# Reshaping a minibinder against a Pricia response regulator

The target was a response regulator receiver domain-containing protein from Pricia.

Target sequence: MKYDLIYLVDDFDVVNFLHRILLRKLGLEERAKVFTNPEKALEDIQAHGGEDLRILILLDINMPEMSGFEFLEHMMVGTFSQNIDVIIVTSSVSESDMGLAKEYPRFVRDFVTKPLQINRLRDITKSVDGIEKSNLP

Starting binder: SLRRLTPARVRRLRRYFRRVLESNGVDTSSGALVEEFVRRSPRAARAGRPQNLREIREMLAAVPPDD

The predicted pose of the binder on its target:
Amino acid sequence: MKYDLIYLVDDFDVVNFLHRILLRKLGLEERAKVFTNPEKALEDIQAHGGEDLRILILLDINMPEMSGFEFLEHMMVGTFSQNIDVIIVTSSVSESDMGLAKEYPRFVRDFVTKPLQINRLRDITKSVDGIEKSNLP
Amino acid sequence: SLRRLTPARVRRLRRYFRRVLESNGVDTSSGALVEEFVRRSPRAARAGRPQNLREIREMLAAVPPDD
Repeated sequence: MKYDLIYLVDDFDVVNFLHRILLRKLGLEERAKVFTNPEKALEDIQAHGGEDLRILILLDINMPEMSGFEFLEHMMVGTFSQNIDVIIVTSSVSESDMGLAKEYPRFVRDFVTKPLQINRLRDITKSVDGIEKSNLP
Repeated sequence: SLRRLTPARVRRLRRYFRRVLESNGVDTSSGALVEEFVRRSPRAARAGRPQNLREIREMLAAVPPDD
């Protein structure tokens, strides 16, 4: 409801498939676009730049050729014309990764550990005002 | 190396995926969905990037081995 498109960006296909199944349970799978290559995800997102779309990205950090933080850097220096929210989904949470994630407040709304839980995904995708973050972990 | 999954490792991954799906309220009673994850796992292991192999190792570690 809140998002028109939901990008699933993880080079590990099994994780993307899990996220699709959780979205299916929420009735949102039709909005999902799956990418194992983050460069192709950036290209696809940018191709929607002339559209008034609300976009969610579930973004893995540890990808081999372009990390999730490098992905975010490309977004920061590029031209994106729609609201994009990023949730970082990672296999482990280090203090340095948490700190680095906070350097992208334009896009990053939260970070969570794998496996992503459906209640967290439900809260993220609810039709709520994007002005405030009111959900608790 | 985990680039090829033994049958024992596949059985452990099946338990992992079942646990994760059921904890999220996803119906696994038919078995079809869990088997789709199992079908994808050897392909992901063969594509074998270090980060993905670490994730497979973590999934295996999350459930005890059979016997």

Every structure and binding effect described here was predicted by computation, and none was measured.

## Y16F+L21I

Let us begin in the binder's first helix, where Tyr16 grazed the target's Pro115 and Leu21 lightly touched its Leu18 and Ile21. Binding was evaluated for Y16F+L21I, which was predicted to hurt it badly, so the starting binder remained our working design.

Phe16 packed on the target's Val14 and Leu18, but position 21 lost steady contact and the binder shifted. Its Val20 left the target's Pro115, and its Phe37 left Leu18 and Ile21. Even these conservative replacements, it seems, disturbed the nonpolar fit.

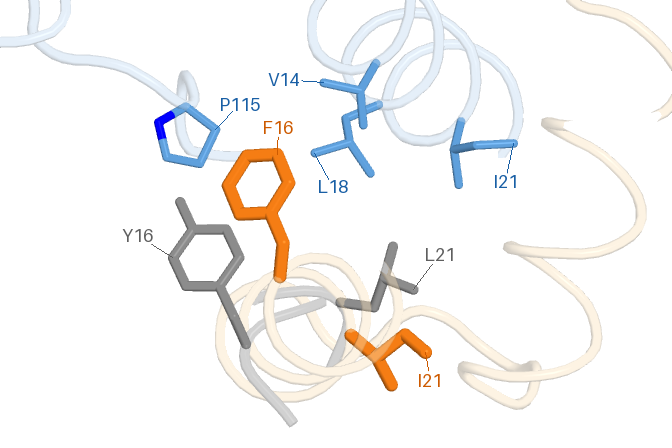
Y16F+L21I is shown with old side chains in gray, new ones in orange, and the target's Val14, Leu18, Ile21 and Pro115 in blue. Throughout, dashed lines are the polar contacts of just the one model drawn; the text goes by what most predictions agree on, which may be fewer bonds.

## L33F+Q51L

The binder's Leu33, in helix 2, lay against the target's Phe17 and Ile21, while Gln51, in helix 3, rested on the target's Asn62. When L33F+Q51L was introduced, predicted binding was greatly weakened, and the pair was dropped.

The variant could not be placed reliably on the target. A bulky ring at 33 or a lost amide at 51 might have been responsible, but we cannot tell which.

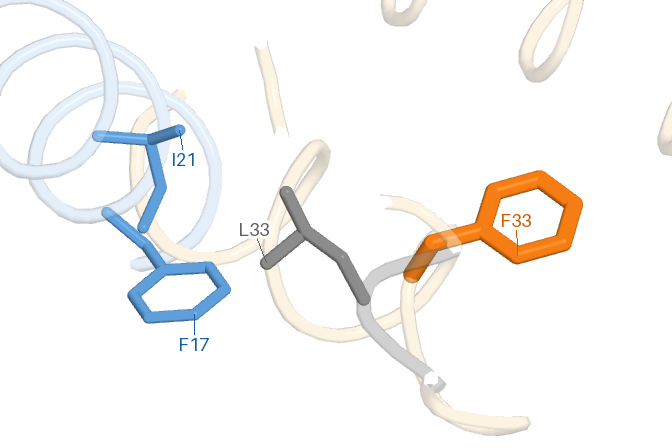
L33F is laid onto the earlier design's pose, beside the target's Phe17 and Ile21.

## F37L+R49N+N52H

Phe37, in the binder's second helix, covered the target's Val14, Phe17, Leu18 and Ile21. Arg49, in the following loop, touched the target's Pro64, and Asn52, in helix 3, hydrogen-bonded to its Asp11 and packed on Phe12. Together, F37L+R49N+N52H strengthened predicted binding and gave us a new working design.

Leu37 retained the target's Phe17, Leu18 and Ile21, and the binder's Leu21 settled against Ile21 too. Asn49 hydrogen-bonded to the target's Asp11, while His52 bonded to that residue's side chain and backbone and still packed on Phe12. Easier packing and a richer polar network could both have contributed.

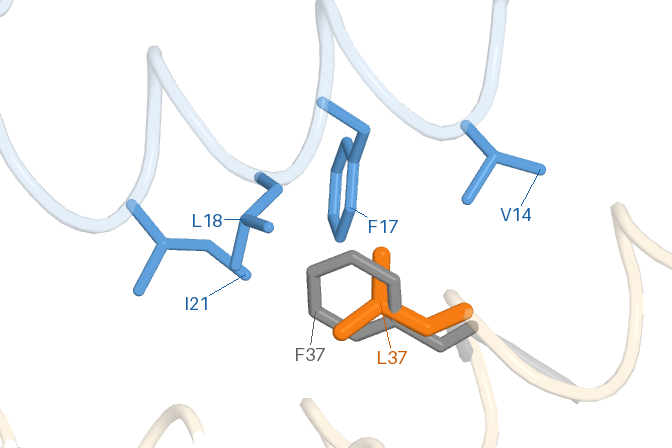
F37L is shown with the target's Val14, Phe17, Leu18 and Ile21.

## L37F+H52N

Now consider undoing two of those replacements, at the binder's Leu37 on the nonpolar patch and His52 beside the target's Asp11 and Phe12. The model suggested that L37F+H52N left affinity lower than before, so leucine and histidine stayed.

Phe37 reached the target's Val14 again, but the binder's Leu21 lost the target's Ile21, and Asn52 lacked the backbone bond to Asp11. Asn49 was still present, so it apparently could not deliver the earlier gain alone.

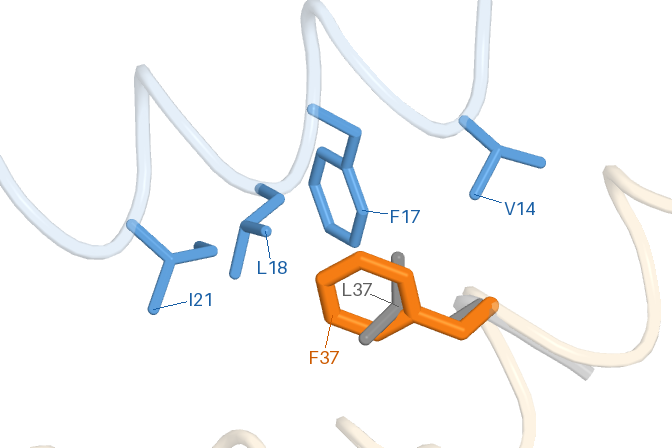
L37F is shown with the target's Val14, Phe17, Leu18 and Ile21.

## V26W+M59W

Val26, in the loop after the binder's first helix, packed on the target's Ile21 and Lys25. Met59, in helix 3, only brushed the target's Phe12 and Val14. Evaluated together, V26W+M59W hurt predicted binding severely and was discarded.

Both tryptophans found partners on the target: Trp26 lay on Ile21, Arg24 and Lys25, and Trp59 on Phe12 and Val14. But the binder's Val20 lost the target's Pro115, and His52 lost its backbone bond to Asp11. The large rings may have bought local contact at the expense of the overall fit.

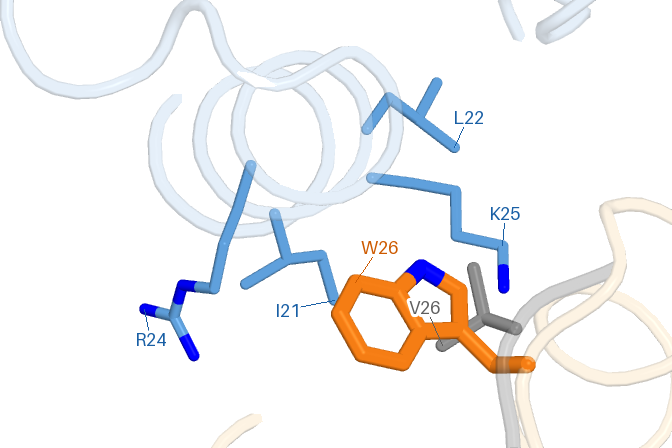
V26W is shown with the target's Ile21, Leu22, Arg24 and Lys25.

## R9H+L33D

Arg9, in the binder's first helix, had no lasting contact with the target, while Leu33 now touched only the target's Ile21. With R9H+L33D in place, predicted binding improved, and both replacements were carried forward.

His9 made no steady contact either. Asp33 stayed against the target's Ile21 and added a salt bridge to Arg24, and the binder's Leu21 gained packing on Leu18. An acid suits a place where a nonpolar patch meets a basic rim, so the bridge is the likelier explanation, although Asp33 was never introduced alone.

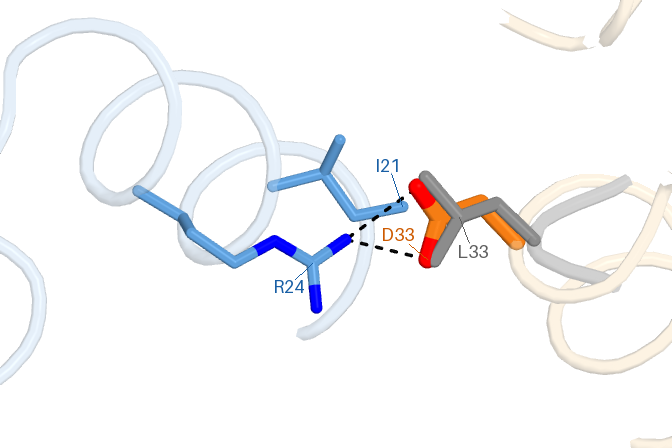
L33D is shown with the target's Ile21 and Arg24.

## A44E

Farther along helix 2, the binder's Ala44 packed on the target's Phe12. A44E left predicted binding about as it was and was not kept.

Glu44 found no steady partner. The binder's Pro42 picked up the target's Phe12, and Arg40 gained Val14 as Leu37 lost it, so neighbors may have compensated.

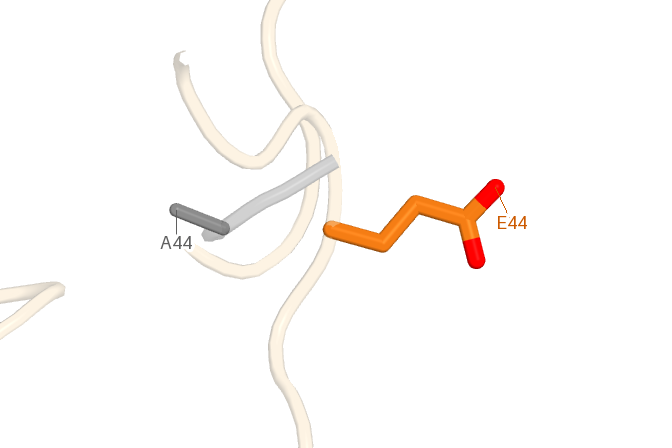
A44E is shown with the old binder laid onto the new pose and no target residue close enough to draw.

## D33E

We return to the binder's Asp33, which touched the target's Ile21 and paired with Arg24. The model suggested that D33E left affinity roughly where it was, and aspartate stayed.

Glutamate made the same contacts. A flexible arginine can presumably meet an acid of either length.

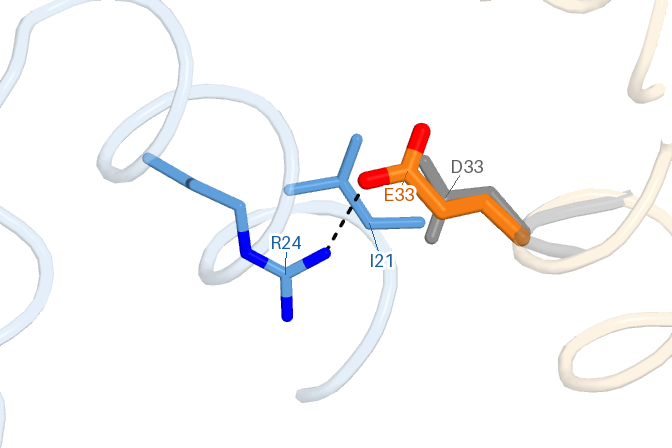
D33E is shown with the target's Ile21 and Arg24.

## L21W+V26Y+N49K

The binder's Leu21 packed on the target's Leu18 and Ile21, Val26 on its Ile21 and Lys25, and Asn49 hydrogen-bonded to its Asp11. When we look at binding for L21W+V26Y+N49K, the prediction was a heavy loss, and the working design stood.

No dependable binding arrangement emerged. Two large rings near the target's Ile21 could have crowded the interface, though the lysine may also have mattered.

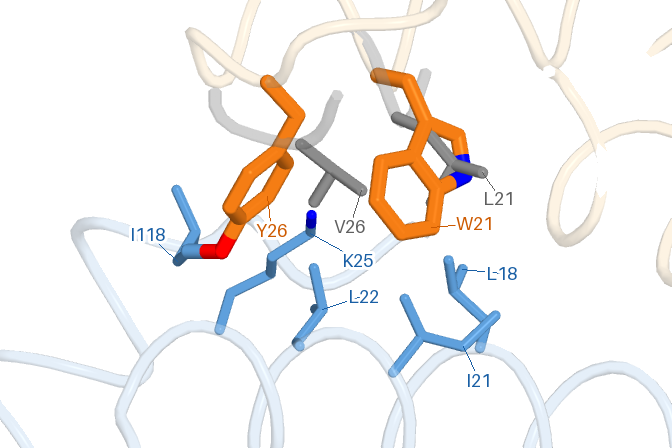
V26Y and L21W are shown with the target's Leu18, Ile21, Leu22, Lys25 and Ile118.

## A45V

Ala45, in the binder's second helix, had no steady contact with the target. When A45V was introduced, predicted binding was essentially unchanged, so alanine was retained.

Valine also stayed clear of the target. The binder's Asn49 lost its hydrogen bond to the target's Asp11, which suggests that this bond was worth little.

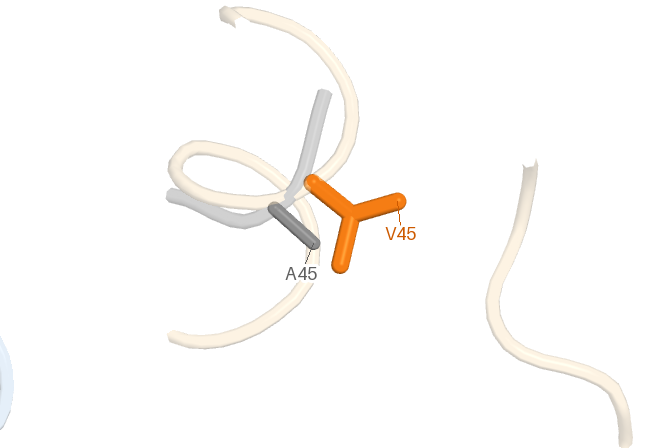
A45V is shown with no target residue close enough to draw.

## L21E

Here the binder's Leu21, resting on the target's Leu18 and Ile21, was changed by itself. L21E sharply weakened predicted binding and was rejected.

The complex could no longer be modelled with confidence. Pressing a carboxylate against nonpolar side chains strips away its water without offering a partner, which probably explains the loss.

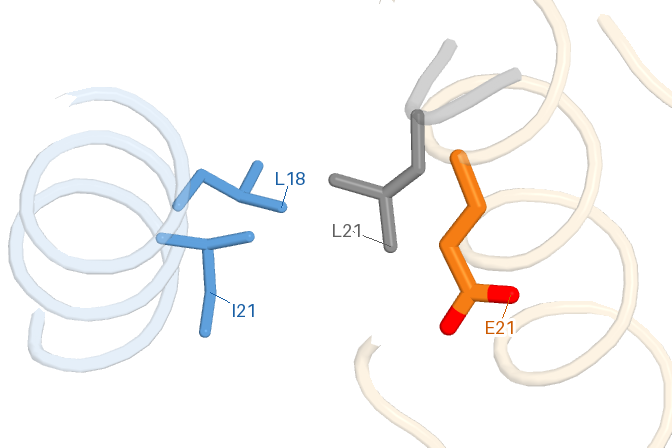
L21E is shown with the target's Leu18 and Ile21.

## S41I+H52E

Ser41, in the binder's second helix, just reached the target's Val14. His52 packed on and hydrogen-bonded to the target's Asp11 and Phe12. The model suggested that S41I+H52E left affinity about the same, and neither was adopted.

Ile41 packed on the target's Phe12 and Val14. Glu52 kept Phe12 but lost the hydrogen bonds and brought negative charge near Asp11. A packing gain may have offset an electrostatic cost.

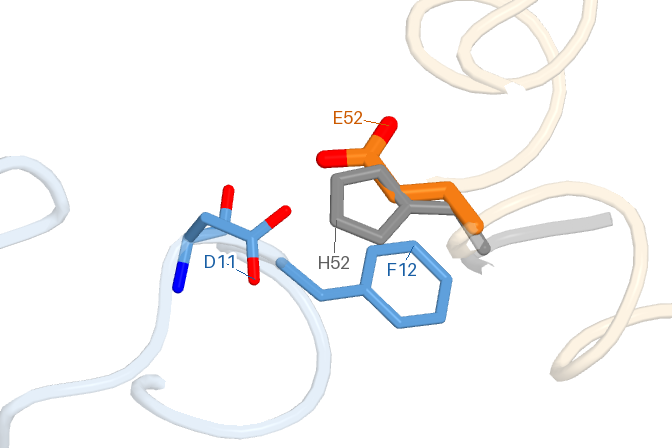
H52E is shown with the target's Asp11 and Phe12.

## I56L

Ile56, in the binder's third helix, also lay against the target's Phe12. Binding was evaluated for I56L, which neither helped nor hurt in the prediction, and isoleucine stayed.

Leucine packed on the same ring, so this spot seemed to accept either nonpolar shape.

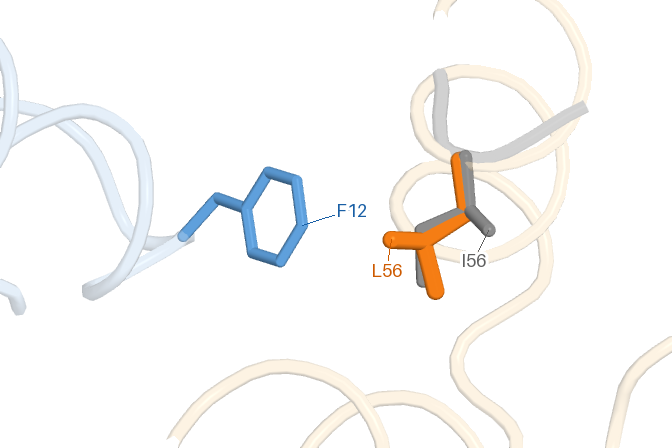
I56L is shown with the target's Phe12.

## V20L+H52L+E55Y

The binder's Val20, in helix 1, sat on the target's Leu18 and Pro115, and His52 engaged its Asp11 and Phe12. Glu55, in helix 3, touched the target's Phe12 and Ser91 and formed a salt bridge with Lys114, though it lay near the acidic Asp60. Once V20L+H52L+E55Y was introduced, predicted binding fell steeply, and the variant was set aside.

Its position on the target was too uncertain to read contacts from. Leu52 cannot make side-chain hydrogen bonds, Tyr55 cannot form the bridge, and Leu20 adds bulk, so any of them could have contributed.

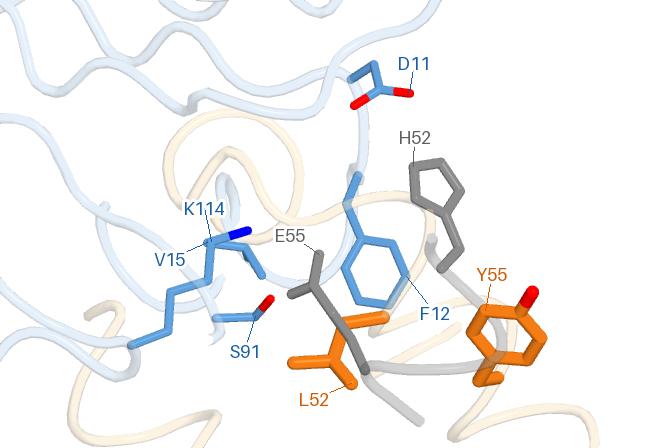
E55Y and H52L are laid onto the earlier design's pose, with the target's Asp11, Phe12, Val15, Ser91 and Lys114.

## P42A

Pro42, within the binder's second helix, had no persistent contact with the target. P42A strengthened predicted binding, and this variant became the working design.

The contacts do not explain why: Ala42 gained none, and the binder's Asn49 lost its bond to the target's Asp11. Proline lacks the backbone NH that helices use for hydrogen bonding, so alanine may have steadied the helix.

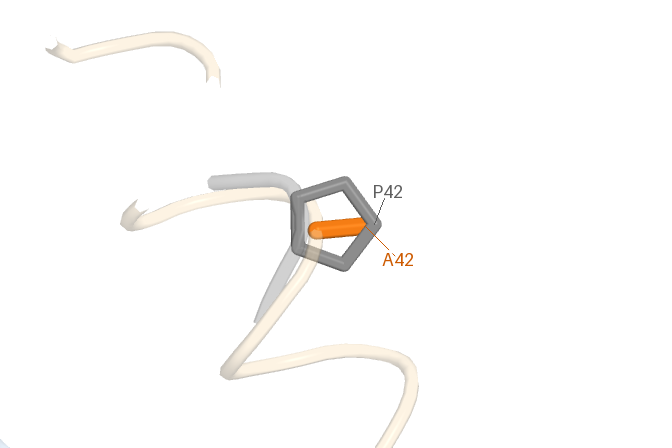
P42A is shown with no target residue close enough to draw.

## L21Q+L37R+R40F

The binder's Leu21 and Leu37 shared the target's Leu18 and Ile21, with Leu37 also on Phe17. Arg40, in helix 2, packed on that Phe17 and formed a salt bridge with the target's Asp13, despite lying near its Arg20. The model suggested that L21Q+L37R+R40F left affinity far lower, and it went no further.

Gln21 only skimmed the target's Ile21, and Arg37 lost that residue. Phe40 packed on the target's Val14 and Phe17 but gave up the bridge. Putting polar groups on the nonpolar patch while removing a charge pair was probably a poor exchange.

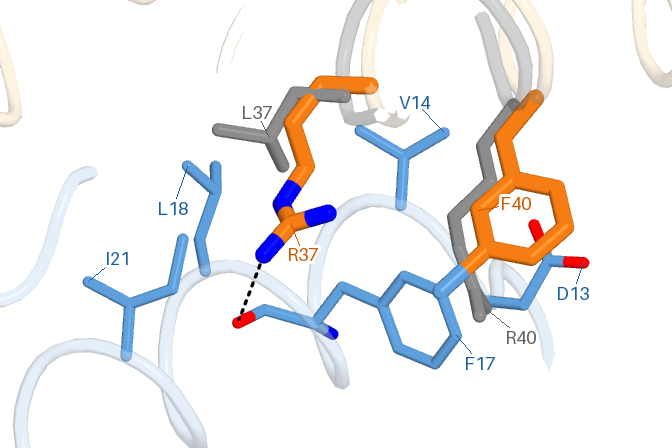
L37R and R40F are shown with the target's Asp13, Val14, Phe17, Leu18 and Ile21.

## D33E+L37Y+N49E

The binder's Asp33 still paired with the target's Arg24, Leu37 covered its Phe17, Leu18 and Ile21, and Asn49 now scarcely touched its Asp11. On evaluation, D33E+L37Y+N49E hurt predicted binding and was not retained.

Glu33 kept the bridge, and Glu49 grazed the target's Pro64. Tyr37 lay on the target's Val14 and Phe17 but left Leu18 and Ile21, and the binder's Leu21 lost Leu18 as well. Since D33E alone had been neutral, suspicion falls on the tyrosine's bulk or on an added acid near the target's Asp11.

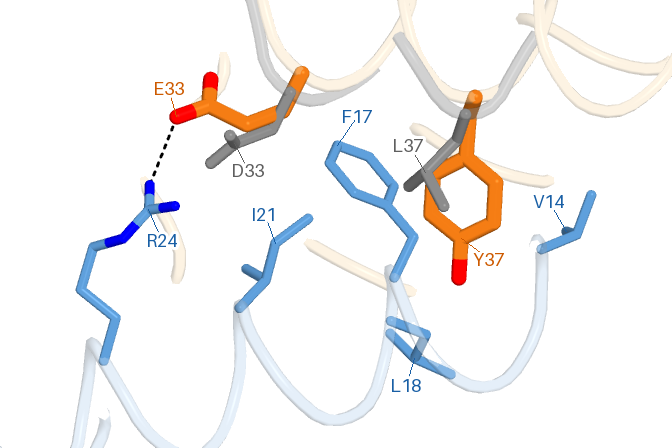
L37Y and D33E are shown with the target's Val14, Phe17, Leu18, Ile21 and Arg24.

## L21F+G25A+E55T

The binder's Leu21 rested on the target's Leu18 and Ile21, the loop residue Gly25 hydrogen-bonded through its backbone to the target's Lys25, and Glu55 packed on Phe12 and paired with Lys114. When L21F+G25A+E55T was introduced, predicted binding was weakened, and the working design was kept.

Phe21 and Ala25 preserved their predecessors' contacts, but the binder's Val26 slipped off the target's Ile21. Thr55 held Phe12 and lost Lys114. The missing salt bridge and a disturbed loop are both plausible causes.

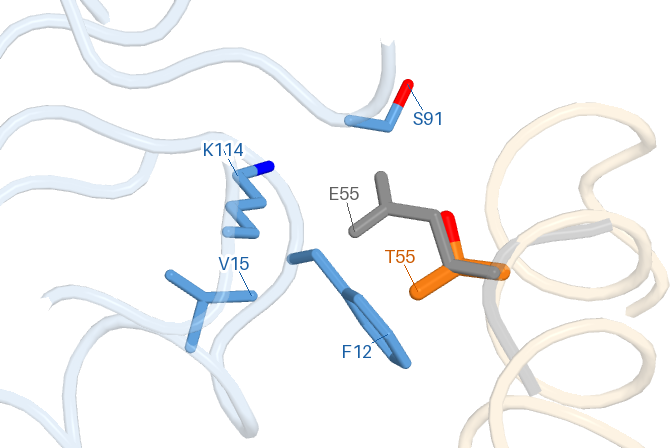
E55T is shown with the target's Phe12, Val15, Ser91 and Lys114.

## The resulting design

The best design overall was the P42A variant, carrying R9H+L33D+F37L+P42A+R49N+N52H. It was predicted to bind far better than the starting binder, with a confidently modelled interface.

Final binder: SLRRLTPAHVRRLRRYFRRVLESNGVDTSSGADVEELVRRSARAARAGNPQHLREIREMLAAVPPDD

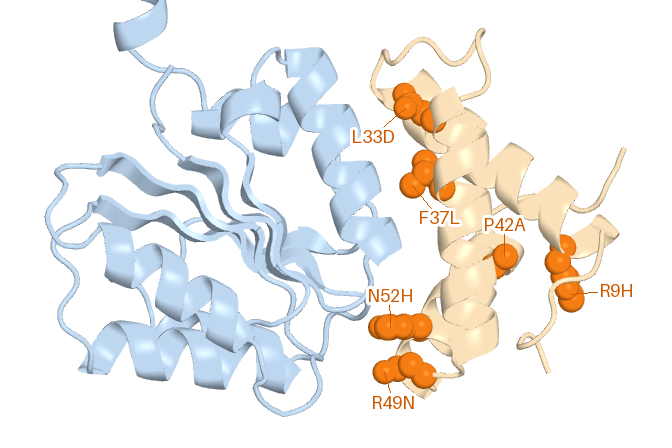
The whole final complex is shown with the target in pale blue, the binder in pale orange, and side chains that differ from the start as orange spheres.

## What this target wants from a binder

The predictions favor medium-sized aliphatic side chains against the target's Phe17, Leu18 and Ile21, supplied by the binder's Leu21 and Leu37 and flanked by Val20 and Val26. A second nonpolar site, the target's Phe12, accepts isoleucine or leucine at binder position 56.

Around these sites, they favor complementary charges: either acid at binder position 33 for the target's Arg24, Arg40 and Arg43 for its Asp13, and Glu55 for its Lys114. The binder's His52 suits the target's Asp11 and Phe12, although a variant with glutamate there and Ile41 did about as well. The binder's Asn24, never varied, hydrogen-bonds to the backbone of the target's Ile118. Away from the contacts, alanine is favored over proline at binder position 42.

The clearest thing to avoid is an acid at binder position 21. Variants with large rings at 21, 26 or 37, or without Glu55, also fared worse in the predictions, though always alongside other replacements. Extra contact did not rescue a variant when the packing around it came loose.